# Design review: a minibinder against Chlamydiia bis(5'-nucleosyl)-tetraphosphatase

The starting design was a helical minibinder of 94 residues, lying mainly across the strands of its target, the asymmetrical bis(5'-nucleosyl)-tetraphosphatase from Chlamydiia. All structures and outcomes described here were computed, and no binding was measured.

Target sequence: MATKKEYSYGIVPLAQLEDGWHVLLVQSHAGHWGFPKGHPDPHETAWEAAQRELFEETGLKVCKLLSDQTFEESFYFKFEGVLIHKTVIYYIAQVAGEVKRMEEEIKAVQWLPLSQAADCITFDQGKNICRQALQIVSEI

Starting design: GLSEEEREEFVEDIALIIPSFANLGPEEIEDVVKEMYEKYGIDYDEEEFEKFLKELKEIVKLYKKDKKEAKKQLKELGEKYGAPYYEEIVEKLQ

Backbone model:
Amino acid sequence: MATKKEYSYGIVPLAQLEDGWHVLLVQSHAGHWGFPKGHPDPHETAWEAAQRELFEETGLKVCKLLSDQTFEESFYFKFEGVLIHKTVIYYIAQVAGEVKRMEEEIKAVQWLPLSQAADCITFDQGKNICRQALQIVSEI
Amino acid sequence: GLSEEEREEFVEDIALIIPSFANLGPEEIEDVVKEMYEKYGIDYDEEEFEKFLKELKEIVKLYKKDKKEAKKQLKELGEKYGAPYYEEIVEKLQ
Repeated sequence: MATKKEYSYGIVPLAQLEDGWHVLLVQSHAGHWGFPKGHPDPHETAWEAAQRELFEETGLKVCKLLSDQTFEESFYFKFEGVLIHKTVIYYIAQVAGEVKRMEEEIKAVQWLPLSQAADCITFDQGKNICRQALQIVSEI
Repeated sequence: GLSEEEREEFVEDIALIIPSFANLGPEEIEDVVKEMYEKYGIDYDEEEFEKFLKELKEIVKLYKKDKKEAKKQLKELGEKYGAPYYEEIVEKLQ
């Protein structure tokens, strides 16, 4: 039977420094590098969930959406005998604040030049999202 | 045979399953692929299918290390066993 669908929402967190755009990557305790994300709380919109997860996991807040587009990654996994099709939807946003890592969920954080960050991201779909973010900010 | 819609869904599901379990660990991929064949009503010979699934699992272990070689071997595997829609699946792999 049962393929179940799950959604999470996140933000590709960008900051413009004097030598160019940088992205914050987070590392899960499983060792995977990517962007902050998580499940929505009841009654949250996708955007509300993405902002809350960014703040909870990294301490950062959104200054400005940088695109009308969202980007997604999808994968399957099994949990307690149930096959789950998970989709994560990301917004591209300029962020600000002092990073405060949520140690319970985030093993490490790292700011990287956006032009170089894809190589540090664990999964190919995240690498592609990183390249899309670079293309978006290059058009500003 | 599958309808065109069912074919597209099956191809998309398998093309997502392979990299998913390459990334997360390949240990359940045999069962998951079997579940997908059963979901779409694809007939298979039990003995040949078990061989196919074991070979598939070995190629999936390669996927993270050398995706291009893994894709080549997946195409060869599909041809060897006559796996349904294997060329479309390989083309859609992430």

On the binder's first helix, L16 lay against target S74, F75, Y76 and H85. Binder D13, I17, S20 and F21 gathered around target Y76, with D13 hydrogen-bonded to that tyrosine and S20 to its backbone. Further along, N23 met target F123 and L24 met target F77.

From the following loop and second helix, binder E28 and V32 touched target K78, and E35 formed a salt bridge with it. V32 also reached target L83, and M36 reached target Y76. Elsewhere, binder K67 paired with target D124, and Q94 hydrogen-bonded to target Q125.

## 1. L24→R

The replacement L24→R, in the first helix, was predicted to improve binding. The leucine had rested on target F77, whereas the arginine lay against target F75 and F123. Its long chain and flat, charged tip may have suited these aromatic rings. It was carried forward.

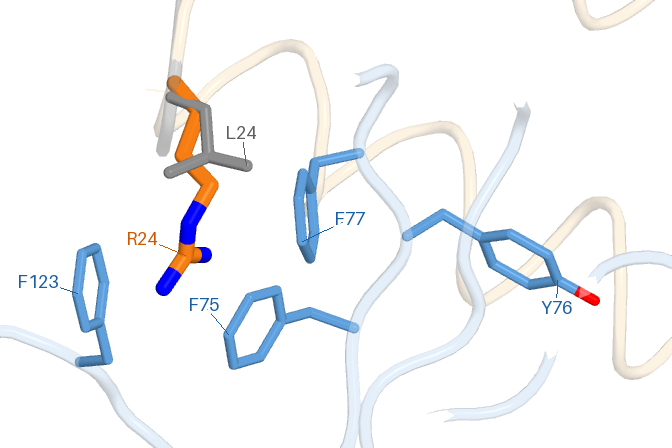
L24→R near target F75, Y76, F77 and F123, with the old side chain in gray, the new one in orange and target residues in blue. Each close-up shows one of several predicted models, with close polar atoms joined by dashes; the description keeps to bonds found in a majority of the models.

## 2. P19→E

With P19→E added, the design was predicted to bind better and became the best design so far. Neither residue had a steady partner on the target, and binder F21 and K67 lost their respective contacts with target L83 and D124. The contacts therefore did not explain the gain. Removing a proline, which lacks a backbone hydrogen-bond donor, may have steadied the first helix.

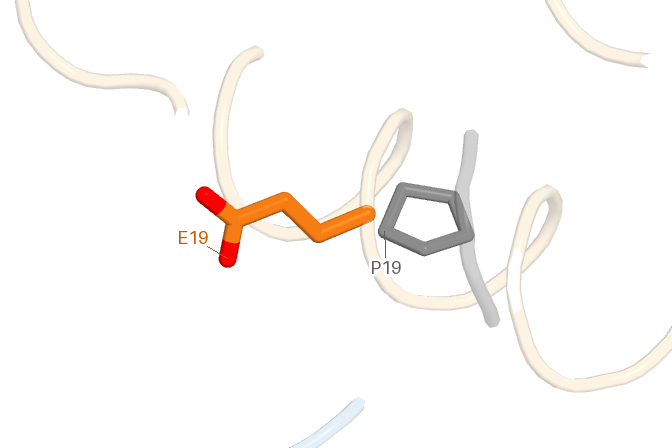
P19→E, with no target residue near enough to be drawn.

## 3. N23→L/R24→N

Together, N23→L/R24→N were predicted to impair binding, and they were dropped. Binder position 23 kept target F123 but lost D124. The shorter side chain at 24 left target F75 and F123 and only grazed H32 and Y76. Either loss in the first helix could have been responsible, and the return of the salt bridge between binder K67 and target D124 did not compensate.

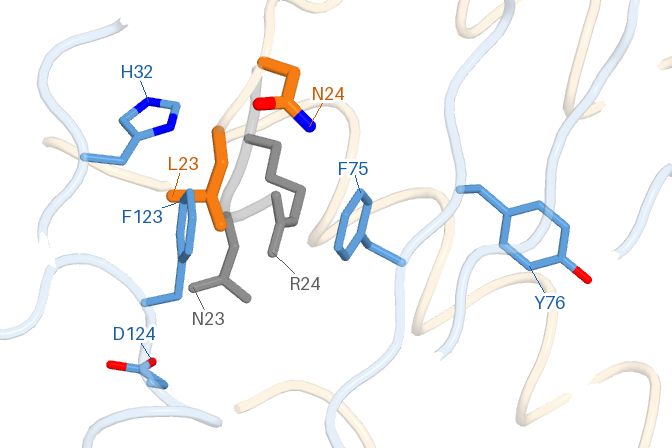
N23→L/R24→N with target H32, F75, Y76, F123 and D124.

## 4. L16→K

The design carrying L16→K was predicted to bind far worse than the best design so far. The lysine hydrogen-bonded to target S74 and still touched Y76, but lacked the leucine's contacts with target F75 and H85. A charged group was probably a poor match for this largely aromatic patch, and L16 stayed.

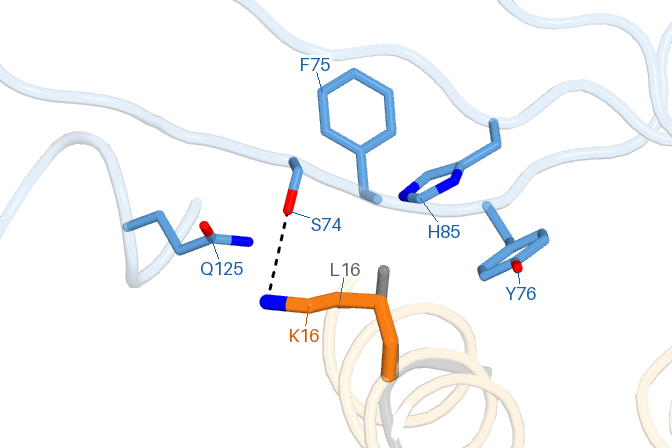
L16→K among target S74, F75, Y76, H85 and Q125.

## 5. L16→N/M36→Y

The pair L16→N/M36→Y was predicted to be severely damaging and was discarded. Both original residues had touched target Y76, from the first and second helices. The new binder could not be placed reliably, so its contacts were unknown. A small polar residue at 16 or a bulky ring at 36 might each have disturbed the fit.

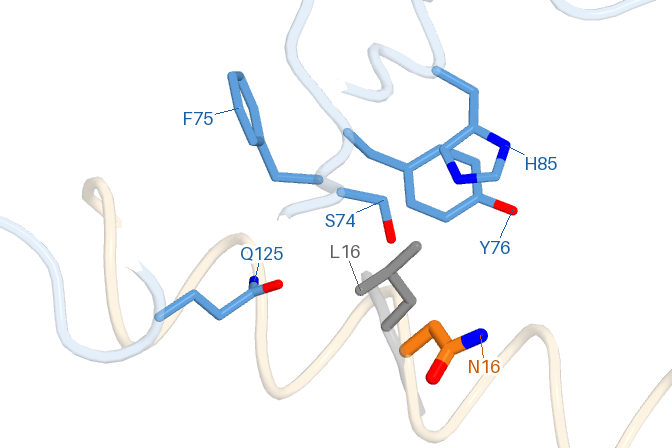
L16→N with target S74, F75, Y76, H85 and Q125.

## 6. I17→Y/M36→I

Combining I17→Y/M36→I was predicted to impair binding greatly, and neither was kept. Binder I17 and M36 had both leaned on target Y76, but the variant gave no trustworthy arrangement of the complex. Crowding around that tyrosine was a possible cause, though the two replacements could not be judged separately.

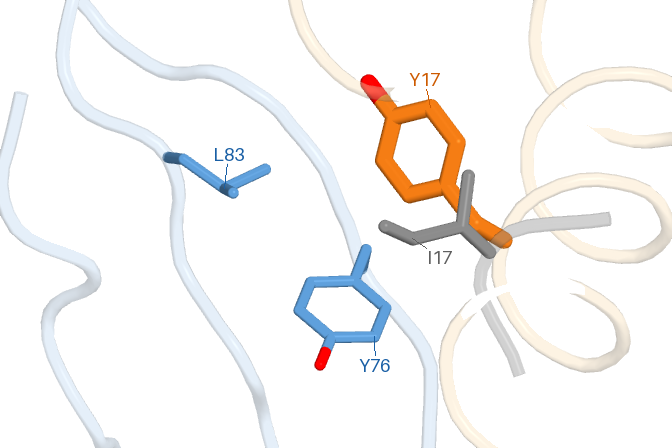
I17→Y beside target Y76 and L83.

## 7. D31→V

In the second helix, D31→V was predicted to be tolerated, with little change in binding. The aspartate had made no persistent target contact, and the valine merely brushed target K78. Little seemed to be lost or gained, and D31 remained.

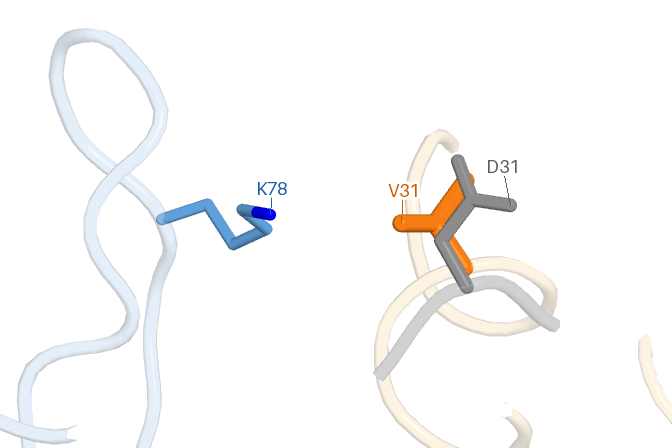
D31→V beside target K78.

## 8. D13→N

With D13→N in the first helix, the design was predicted to bind much worse and was set aside. The asparagine retained a hydrogen bond to target Y76 and also rested against it, so the contacts offered no explanation. The negative charge of aspartate, which makes it the stronger hydrogen-bond acceptor, may have mattered.

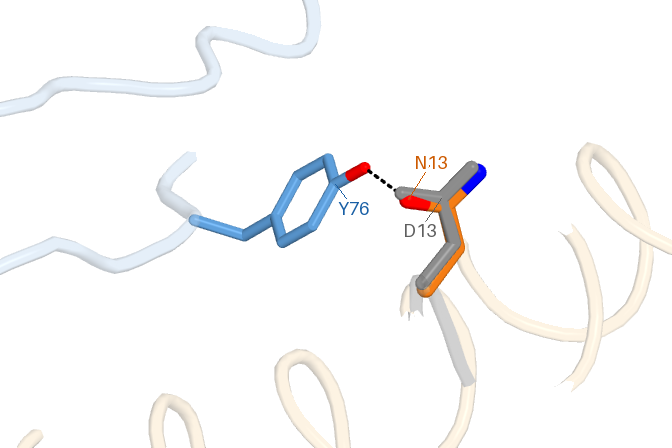
D13→N next to target Y76.

## 9. V32→L

V32→L was predicted to be highly damaging. The valine, in the second helix, had fitted against target K78 and L83, while the leucine variant had no dependable position on the target. Both residues are hydrophobic, which suggested a limit on size or shape here. V32 was retained.

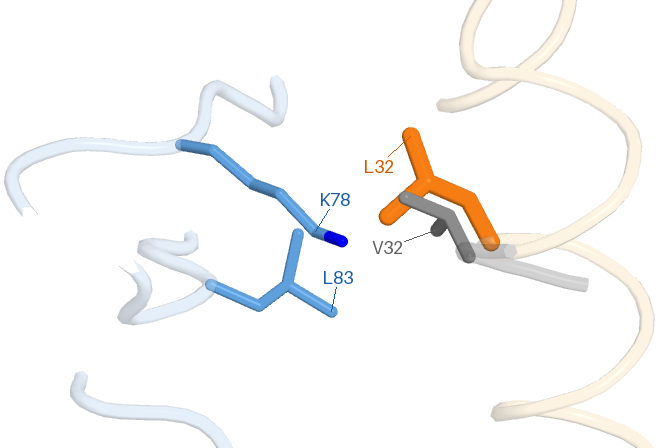
V32→L near target K78 and L83.

## 10. L16→I/M36→N

The design with L16→I/M36→N was predicted to bind far worse and went no further. Its placement was too uncertain to show what became of the contacts around target Y76. Isoleucine branches closer to the backbone than leucine, and asparagine is shorter and more polar than methionine. Either difference, or both, could have spoiled the fit.

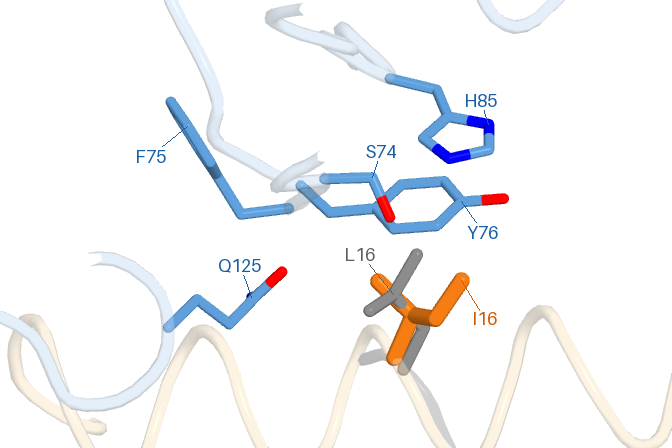
L16→I with target S74, F75, Y76, H85 and Q125.

## 11. Y44→D

The loop replacement Y44→D was predicted to leave binding about the same and was not adopted. Neither side chain engaged the target consistently, which probably explained why so large a chemical change mattered so little.

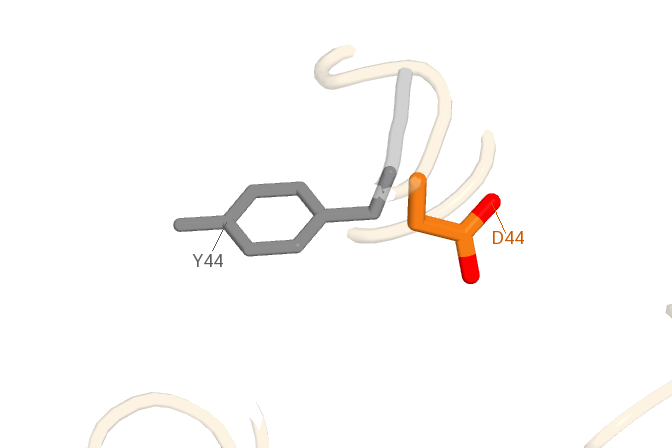
Y44→D, with no target residue close enough to show.

## 12. L16→Q

L16→Q was predicted to impair binding and was not kept. The glutamine stayed against target Y76 and hydrogen-bonded to H85, but gave up target S74 and F75. As with lysine, a new hydrogen bond apparently could not make up for the leucine's broad nonpolar contact.

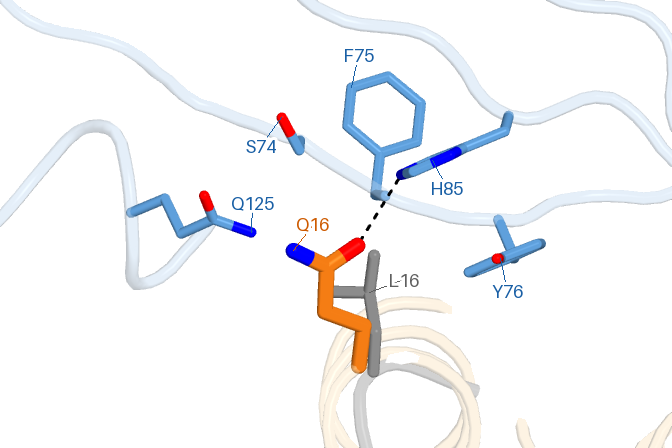
L16→Q among target S74, F75, Y76, H85 and Q125.

## 13. E28→Q/V32→M

E28→Q/V32→M was predicted to be very damaging, leaving the best design so far unchanged. Binder E28 and V32 had both touched target K78, and V32 also L83, but the new complex was too uncertain to interpret. A longer residue at 32 echoed V32→L, although a contribution from the glutamine could not be excluded.

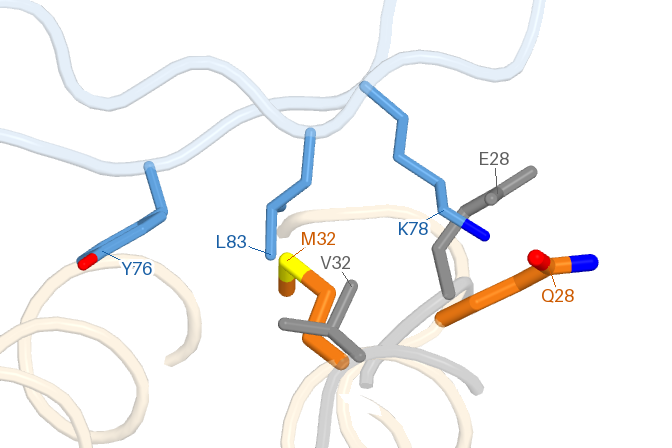
E28→Q/V32→M with target Y76, K78 and L83.

## 14. E47→K

The charge reversal E47→K was predicted to be roughly neutral for binding. This position in the third helix had no lasting contact with the target in either form, so its charge seemed unimportant to the interface. E47 stayed.

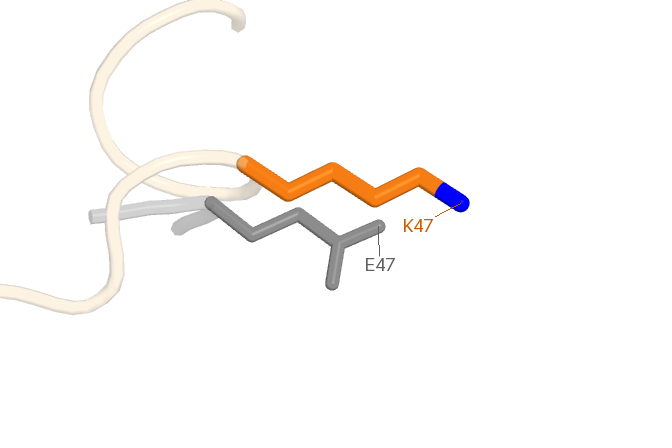
E47→K, with no target residue in drawing range.

## 15. K39→R

With K39→R in the second helix, the design was predicted to bind about as well as the best design so far. The lysine had no regular target partner, and the arginine skimmed target M1, A2, T3 and L83, presumably too lightly to help. It was not carried forward.

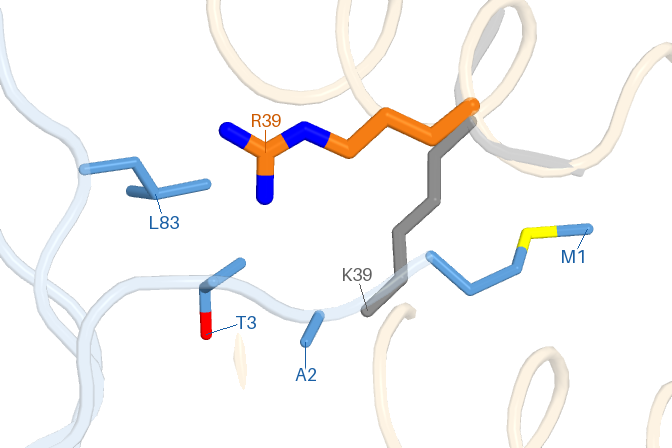
K39→R near target M1, A2, T3 and L83.

## 16. D13→L

The replacement D13→L was predicted to be damaging and was dropped. The leucine lay against target Y76 without the hydrogen bond, and binder M36 lost its contact with the same tyrosine. This again suggested a preference for aspartate, although the contacts did not show why leucine cost less than asparagine.

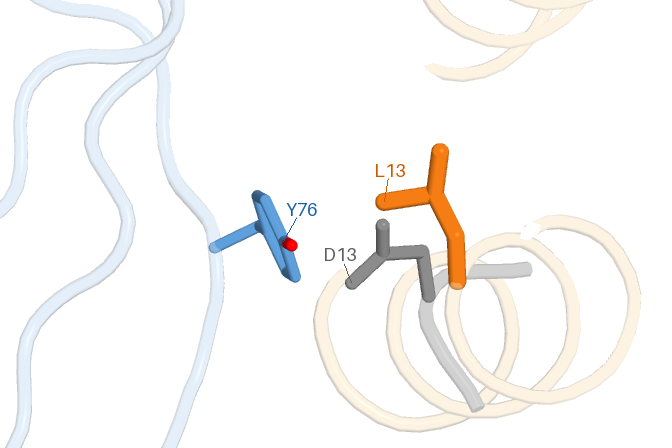
D13→L next to target Y76.

## 17. E28→N/E35→F

The combination E28→N/E35→F was predicted to be advantageous, and both replacements were kept. In the loop, N28 still touched target K78. In the second helix, F35 exchanged the glutamate's salt bridge to target K78 for contact with target M1, T3 and L83. That lysine now paired with binder D31 and no longer touched V32. The ring may have covered a largely nonpolar patch while D31 took over the charge pairing, but neither replacement was tried alone.

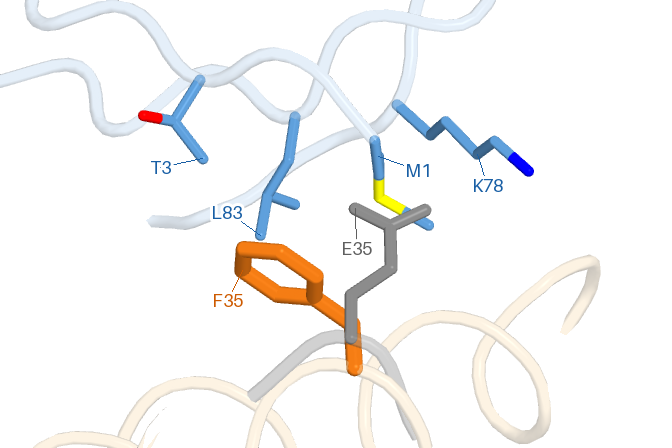
E35→F with target M1, T3, K78 and L83.

## The final design and what the target wants

The best design overall carried P19→E/L24→R/E28→N/E35→F. It was predicted to bind far better than the starting design, and its interface was modelled with confidence.

Final design: GLSEEEREEFVEDIALIIESFANRGPENIEDVVKFMYEKYGIDYDEEEFEKFLKELKEIVKLYKKDKKEAKKQLKELGEKYGAPYYEEIVEKLQ

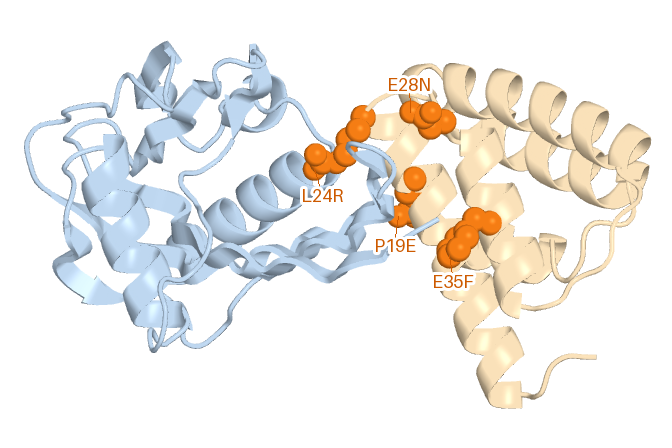
The whole final complex, with the target in pale blue, the binder in pale orange and side chains that differ from the start as orange spheres.

The predictions favored an interface centred on target F75 and Y76. On the binder, that meant leucine at 16 spanning target S74, F75, Y76 and H85, and aspartate at 13 hydrogen-bonded to target Y76. Binder I17, S20, F21 and M36 completed the surroundings of that tyrosine. Their individual needs remained open, since I17 and M36 changed only in pairs and the other two never changed.

On one flank, the predictions favored arginine at binder position 24, lying on target F75 and F123 and, in the final complex, forming a salt bridge with target E73. Beside it, binder N23 hydrogen-bonded to target D124. On the other flank, they favored a compact valine at 32 against target L83, and the N28/F35 pair, with the ring facing target M1, T3 and L83 and binder D31 pairing with target K78. Within the first helix, glutamate was preferred to proline at 19.

The predictions argued against polar or charged residues at binder position 16, loss of the aspartate at 13, longer side chains at 32, and the paired replacements tried at 23/24 or involving 36. Single replacements at 31, 39, 44 and 47 were predicted to be tolerated but brought no gain, although position 31 was tested before it acquired its salt bridge.